# Fitting a minibinder to an oily helix on an XRE family regulator

An exposed hydrophobic helix poses an awkward chemical problem. Its side chains reward a partner that hides them from water, but they offer little directional chemistry to hold that partner in register, and the polar groups nearby must still be accommodated. The target here, an XRE family transcriptional regulator from Cyanophyceae, presented such a surface.

Target sequence: MIDSKPLSTQYINDVLSRQPLEPLEYCQRWVEIPPEERGYRKACIAALAEATALSPRTINDWGANFERRPDHVLHVLRMADMLNQIRKIVLPPDYPQK

Starting minibinder, 91 residues: MSEKAKREIKAELKRLLIIVAEFKYYQDEKDLEKLLEIREEVKEEGRVVEKLQRKYKNDPEARPFTFVLRKIVDALQIGAEKAIEEIEKNQ

Structure prediction before any mutation:
Amino acid sequence: MIDSKPLSTQYINDVLSRQPLEPLEYCQRWVEIPPEERGYRKACIAALAEATALSPRTINDWGANFERRPDHVLHVLRMADMLNQIRKIVLPPDYPQK
Amino acid sequence: MSEKAKREIKAELKRLLIIVAEFKYYQDEKDLEKLLEIREEVKEEGRVVEKLQRKYKNDPEARPFTFVLRKIVDALQIGAEKAIEEIEKNQ
Repeated sequence: MIDSKPLSTQYINDVLSRQPLEPLEYCQRWVEIPPEERGYRKACIAALAEATALSPRTINDWGANFERRPDHVLHVLRMADMLNQIRKIVLPPDYPQK
Repeated sequence: MSEKAKREIKAELKRLLIIVAEFKYYQDEKDLEKLLEIREEVKEEGRVVEKLQRKYKNDPEARPFTFVLRKIVDALQIGAEKAIEEIEKNQ
């Protein structure tokens, strides 16, 4: 007999209800270079381009703090944040994440 | 993005998240039989996601979501294969 699942319907619903994620917050969570370091904006643009499947030029056009991003991108970034957390759960600890 | 696209993407994400939870549980249990079942389930979800990618390939708002779904499936596939290999190596 299969044991009860450790994750409940509540857990799944809580994950699905996560708020949209702003580009700067996504970068703060997933870009490894400190914000003060040279190259931080370039790394942010690369991470956001990967997460959204948009060109780096499109990302760059969102402004210095990416404030002009389309609203729908916020939900894409929440899902990409979820993907990154899933990778930490399901992949071996040293597996390349690209 | 249409309400239909939102529902389909959300439903597939929910299915994938359930699979992630099952994978972690049975990986921790080292349950080879269940991990083999999960591997096949992930392959089926891969086919579902491929259909979504084709359906929404010309929808710039929906397409990025299908990209993320594909990456979740890919991560699960790799994770399942590696977990199975590790258990079989130790038998």

The binder began with its first and third helices against a target helix carrying M79, M82, L83, I86 and V90. A script chose the swaps, and each mutant was built on and compared with the incumbent, the best design up to that point. All structures and binding effects described here were computed rather than measured.

## E3L/K6A

Per the model, E3L/K6A probably enhanced recognition of the target. Both positions lay near the start of binder helix 1 and had no consistent target contact before or after, so the interface did not explain the gain. Leucine and alanine both suit helices, making an effect on the binder's own fold possible. This mutant became the incumbent.

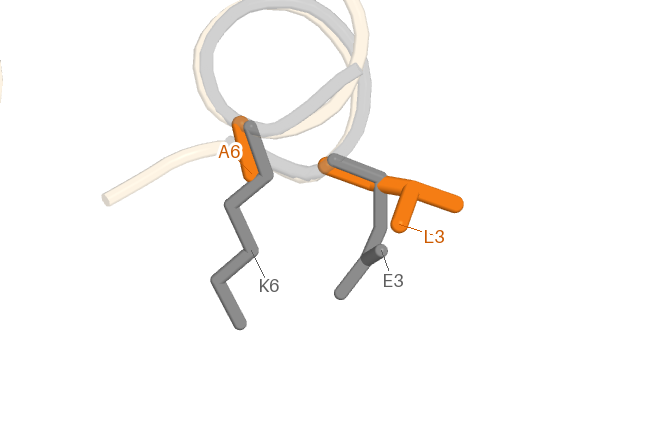
E3L/K6A, with old side chains in gray and new ones in orange; target residues, blue in these close-ups, were too distant to draw. These views use one predicted model apiece and draw its polar contacts as dashes; the text follows the consensus of the predictions, so the two can differ.

## A75M/I78V

Predicted affinity for the target after A75M/I78V: reduced. On binder helix 3, A75 had only grazed the target, whereas methionine pressed against target I86, R87 and L91. Valine kept isoleucine's partners, target L91 and Y95. Farther away, binder I9, E61 and P64 lost contacts, suggesting that extra bulk at one end might have lifted the other. Neither swap was kept.

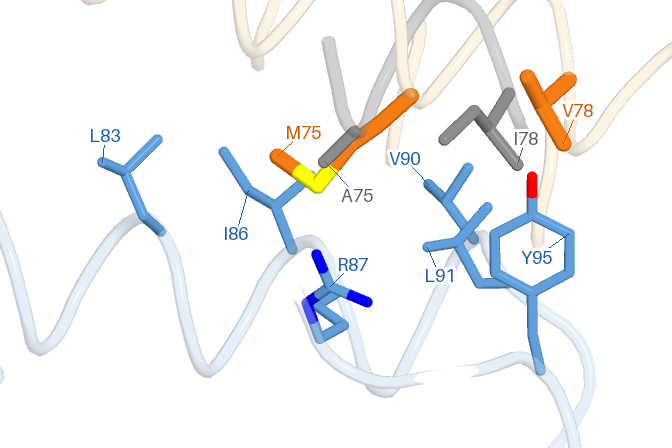
A75M/I78V beside target I86, R87, L91 and Y95.

## K14R/L76I

For the K14R/L76I mutant, binding was expected to be on par with the incumbent's. On binder helix 1, lysine had rested against target L16, which arginine only brushed. On helix 3, leucine and its isomer isoleucine both stayed at the fringe, near target V90. These conservative swaps were not carried forward.

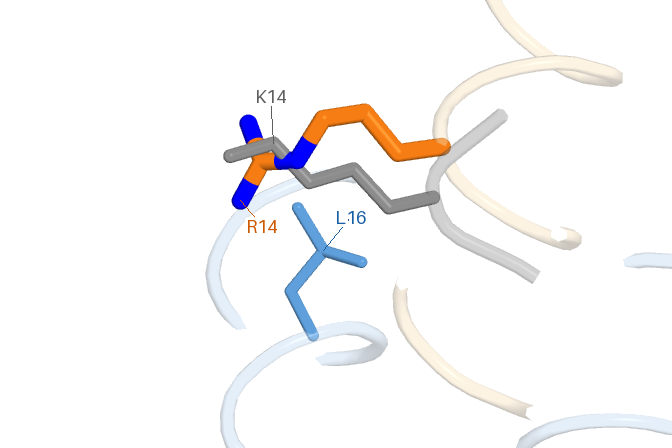
K14R next to target L16.

## E22Y/Y26E

The model indicated that E22Y/Y26E probably impaired recognition. Neither helix 1 position engaged the target steadily in either version. Elsewhere, binder L13 and L17 picked up target M82 and L7, respectively, while binder E61 left target H72. Those indirect changes offered no clear explanation, and the incumbent stayed.

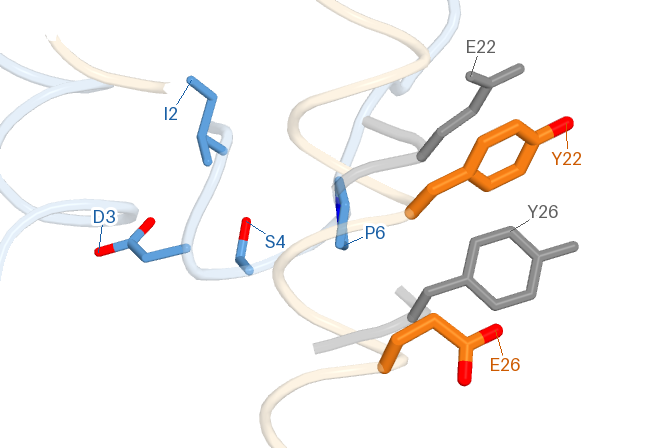
E22Y/Y26E with target I2, D3, S4 and P6.

## Y26F/V68F

Modelled affinity after Y26F/V68F: reduced. Binder position 26 remained out of contact, but V68 sat centrally on helix 3, against target M79 and L83. Phenylalanine also reached target V15 and M82, yet the binder shifted, and its I9 and L13 came off target M79. The ring may have been too large for this spot, though it was not tested alone. Both swaps were dropped.

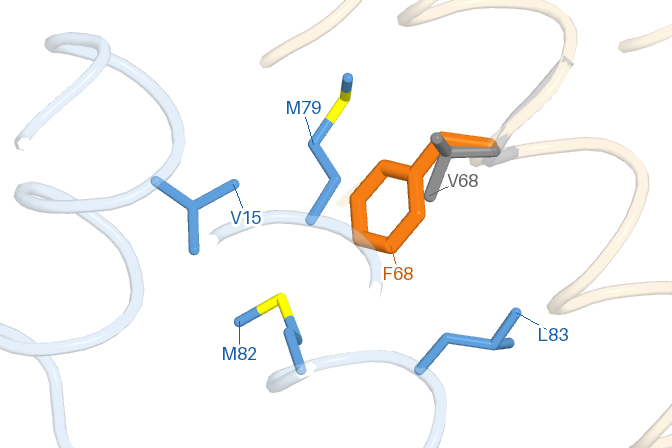
V68F among target V15, M79, M82 and L83, with the old binder overlaid on the new pose.

## P64S/I72M

With P64S/I72M, binding was expected to be stronger than the incumbent's. On binder helix 3, serine preserved proline's contact with target V76 and added a hydrogen bond to the backbone of target T52, something proline's side chain cannot do. Methionine, longer and more flexible than isoleucine, retained target L83 and I86 and extended to M82. Either change could have helped, and both entered the new incumbent.

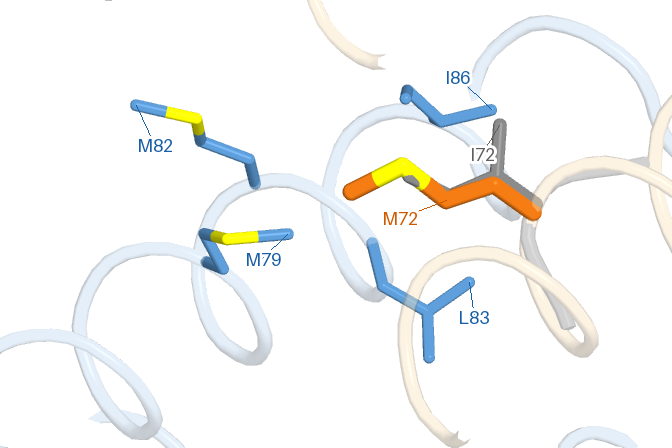
I72M against target M79, M82, L83 and I86.

## I18N/F65Y

Per the model, I18N/F65Y probably impaired recognition severely. Binder F65, on helix 3, had nestled among target H72, H75, V76 and M79; tyrosine no longer met H72. On helix 1, asparagine gave up isoleucine's faint contact with target I12. Burying a hydroxyl can be costly, and asparagine is a poor helix former, so either swap was a plausible cause. The pair was discarded.

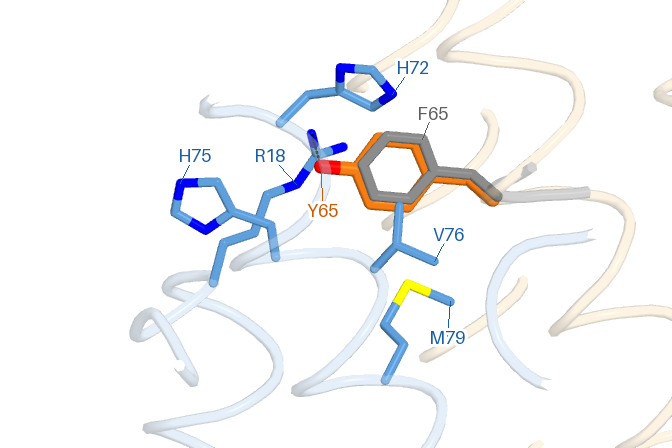
F65Y with target R18, H72, H75, V76 and M79.

## L17I/F23H/E61L/I78D

Computed affinity after L17I/F23H/E61L/I78D: essentially unchanged. Binder D78 traded hydrophobic contact with target L91 for a hydrogen bond to target Y95 and a salt bridge with target K98. Binder I17 added target I12 and M82, while positions 23 and 61 kept their partners. However, binder S64 lost its hydrogen bond. Gains and losses may have cancelled, and the incumbent remained.

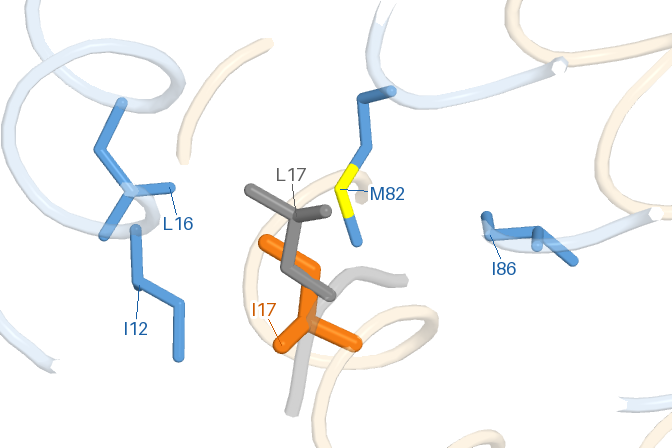
L17I near target I12, L16, M82 and I86.

## E61N/A75Y

The E61N/A75Y mutant was expected to bind more weakly than the incumbent. Asparagine added a hydrogen bond to target H72, and tyrosine lay against target L83, R87 and L91, but binder M72 lost target M82. As with methionine earlier, a large residue at binder position 75 came with lost packing elsewhere, hinting at crowding. Neither swap was retained.

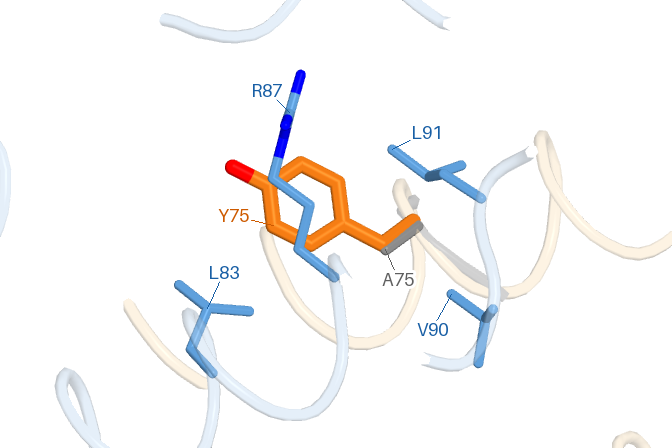
A75Y beside target L83, R87, V90 and L91.

## L13A/Y25K/F65D/F67H

According to the model, L13A/Y25K/F65D/F67H probably impaired recognition. Alanine gave up binder L13's contacts with target L16, M79 and M82. Aspartate at binder position 65 formed a hydrogen bond to target H75 but lost H72 and V76. Binder K25 left target S4, and binder H67 left target T52 and A53. Stripping hydrophobic cover from around target M79 was a likely cost, although no single swap could be blamed. The incumbent held.

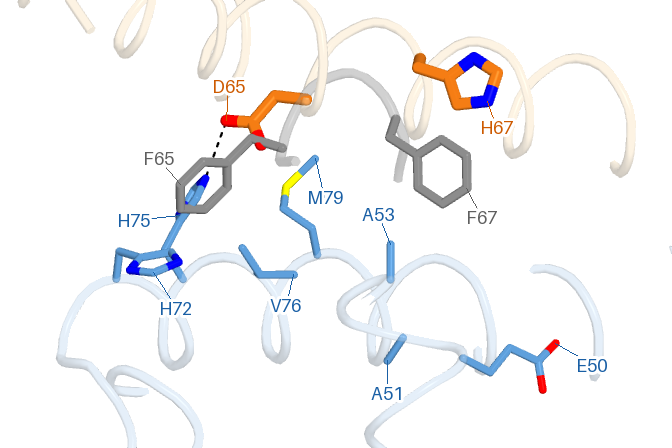
F65D/F67H with target E50, A53, H72, H75, V76 and M79.

## L17F/I18M

Predicted affinity after L17F/I18M: reduced. On binder helix 1, phenylalanine exchanged leucine's contact with target L16 for L7, I12, M82 and I86, while methionine lost isoleucine's light touch on target I12. The contacts did not account for the decline, a reminder that touching more residues need not mean fitting better. The swaps were set aside.

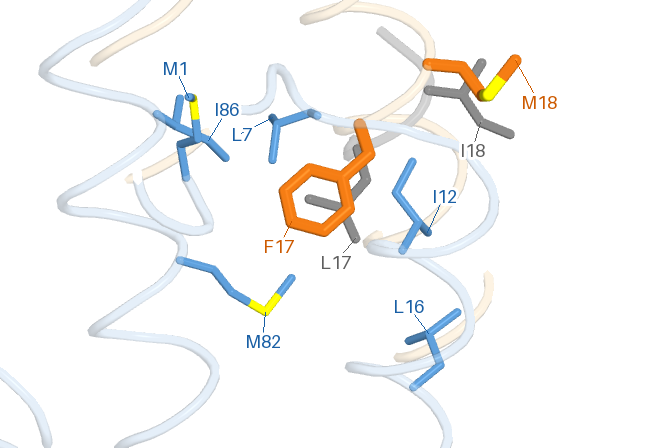
L17F/I18M among target L7, I12, L16, M82 and I86.

## K24R/V68I

For K24R/V68I, the expectation was weaker binding than the incumbent's. Arginine on helix 1 kept lysine's contact with target I89. Isoleucine on helix 3 added target V76 and A80 to valine's M79 and L83. Together with the phenylalanine result, this suggested little spare room at binder position 68, though the arginine could also have contributed. Neither went forward.

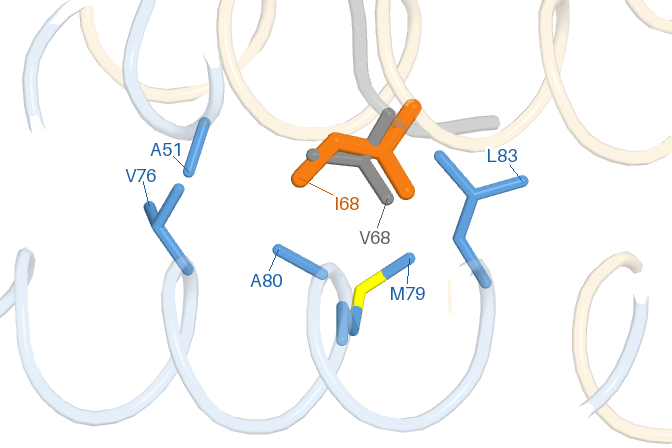
V68I against target V76, M79, A80 and L83.

## E61M/S64K

Per the model, E61M/S64K probably impaired recognition greatly. Binder E61 had lain against target H72, with binder S64 bonded to the backbone of target T52. The mutant could not be placed reliably on the target, so its contacts were unknown. A long, charged lysine might not have fitted where serine did, but that remained conjecture. The incumbent was kept.

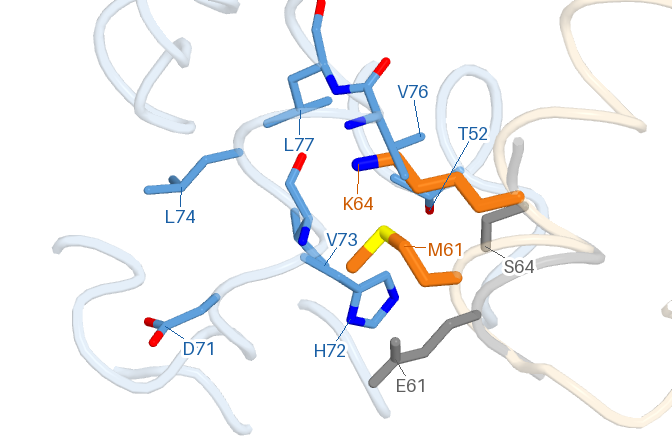
E61M/S64K overlaid on the earlier design's pose, near target T52, H72 and V76.

## E61D/K71F/M72L/K82S

Modelled affinity after E61D/K71F/M72L/K82S: sharply reduced. On helix 3, binder K71 had held target E50 through a salt bridge and a backbone hydrogen bond. Phenylalanine removed a like-charge encounter with target R87, but forfeited those links. Binder L72 lost target L83 and I86, the shorter D61 lost target H72, and S82 still met target P92. The whole binder shifted, perhaps because polar anchoring and central packing weakened together. All these swaps were rejected.

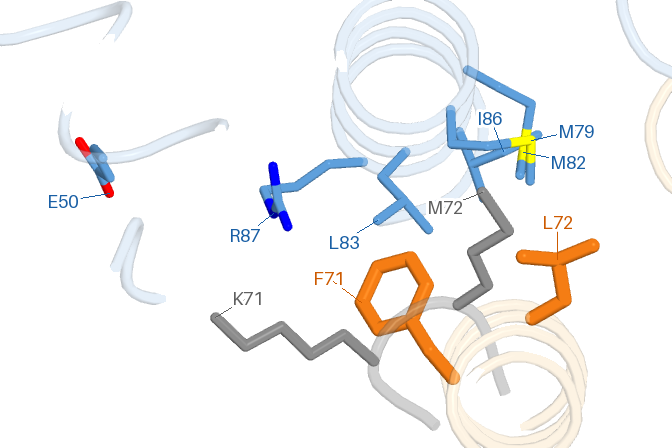
K71F/M72L with target E50, M82, L83, I86 and R87.

## K10D/K14D/F23V/F67H

For the K10D/K14D/F23V/F67H mutant, binding was expected to be stronger than the incumbent's. Reversing the charge at binder position 14 replaced contact with target L16 by a salt bridge to target R18. Binder H67 stayed against target A53 and hydrogen-bonded to the backbone of target E50, as binder K71 released that backbone. Binder V23 still covered target V90, and D10 had no regular partner.

The new polar pairings, including one from binder Q27 to the backbone of target V90, plausibly helped. Yet F67H had made no lasting contact in an earlier mutant, so its role seemed to depend on context. The whole set became part of the incumbent.

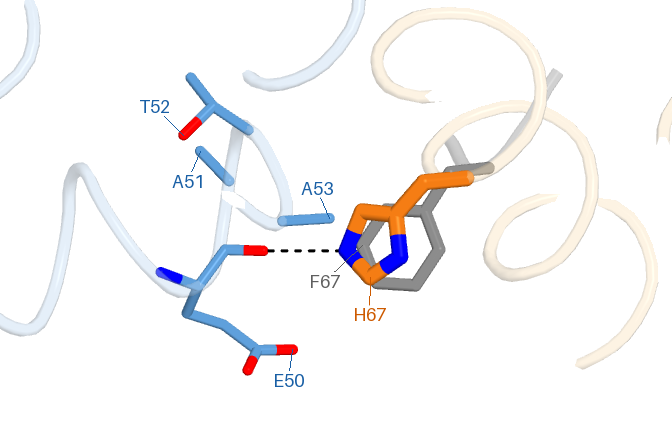
F67H beside target E50, A51, T52 and A53.

## K24S/L76K

The model suggested that K24S/L76K probably impaired recognition by a wide margin. Binder K24 had leaned on target I89, which the short serine scarcely reached, and binder Q27 lost its hydrogen bond. Lysine at binder position 76 lost leucine's marginal contact with target V90; its charge might also have disturbed the binder's own packing. The incumbent stood.

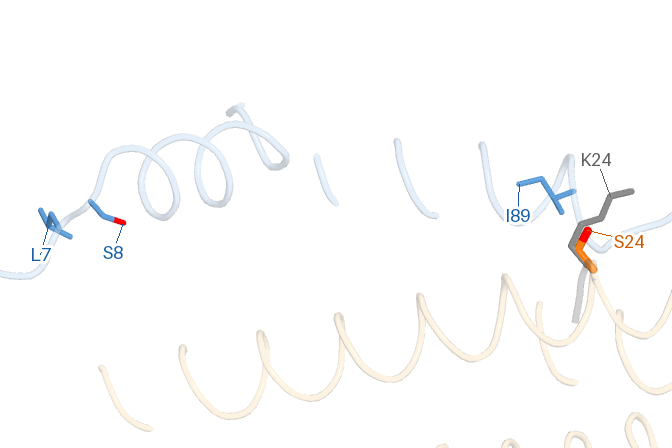
K24S near target L7, S8 and I89.

## Y25K/H67R

Computed affinity after Y25K/H67R: about the same. Binder position 25 stayed off the interface. Arginine formed a salt bridge with target E50 and hydrogen bonds to the backbones of target E50 and A51. Meanwhile, binder S64 lost its bond to target T52 and binder F65 lost target H72, possibly offsetting the additions. These swaps were not adopted.

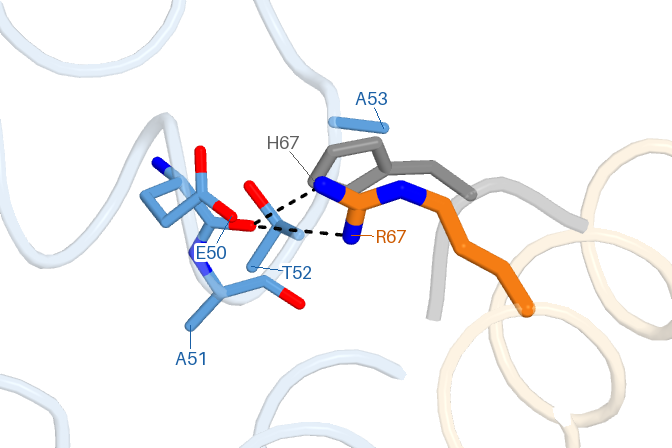
H67R alongside target E50, A51, T52 and A53.

## What this target wants from a binder

The best design carried E3L/K6A/K10D/K14D/F23V/P64S/F67H/I72M. It was predicted to bind far better than the starting design, with a confidently modelled interface.

Final sequence: MSLKAAREIDAELDRLLIIVAEVKYYQDEKDLEKLLEIREEVKEEGRVVEKLQRKYKNDPEARSFTHVLRKMVDALQIGAEKAIEEIEKNQ

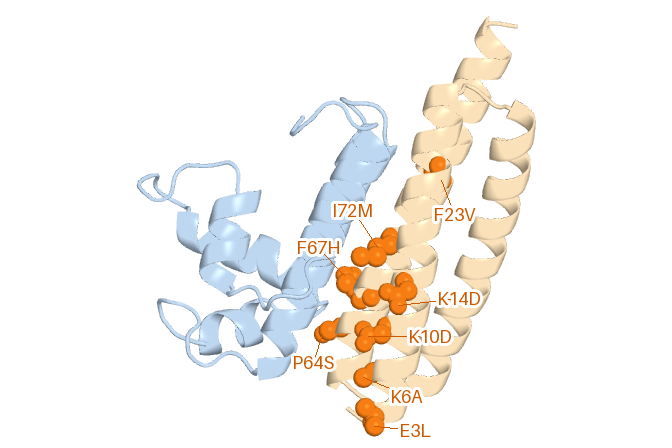
The final complex, with the target in pale blue, the binder in pale orange and side chains changed from the start as orange spheres.

The predictions favored a hydrophobic center with carefully sized side chains. Binder I9, L13, F65, V68, L69 and M72 gathered around target M79, with a nonpolar ring at 65, a compact valine at 68 and a flexible methionine at 72. Farther along, binder V20, V23 and the long K24 covered target I86, V90 and I89, respectively, while binder I78 and K82 met the target loop from L91 to Y95.

At the rim, they favored complementary polar groups: an acid at binder position 14 for target R18, a small hydroxyl side chain at 64 for the backbone of target T52, and a hydrogen-bond donor at 67 plus a positive charge at 71 for target E50.

They disfavored mutants that enlarged binder positions 68 or 75, made 65 more polar, shortened 13 or 24, put lysine at 64 or 76, or put phenylalanine at 17 or 71. Because swaps always came in groups, these preferences remained inferences. Added contacts alone were a poor guide to predicted binding, so each is best weighed against what the rest of the interface gives up.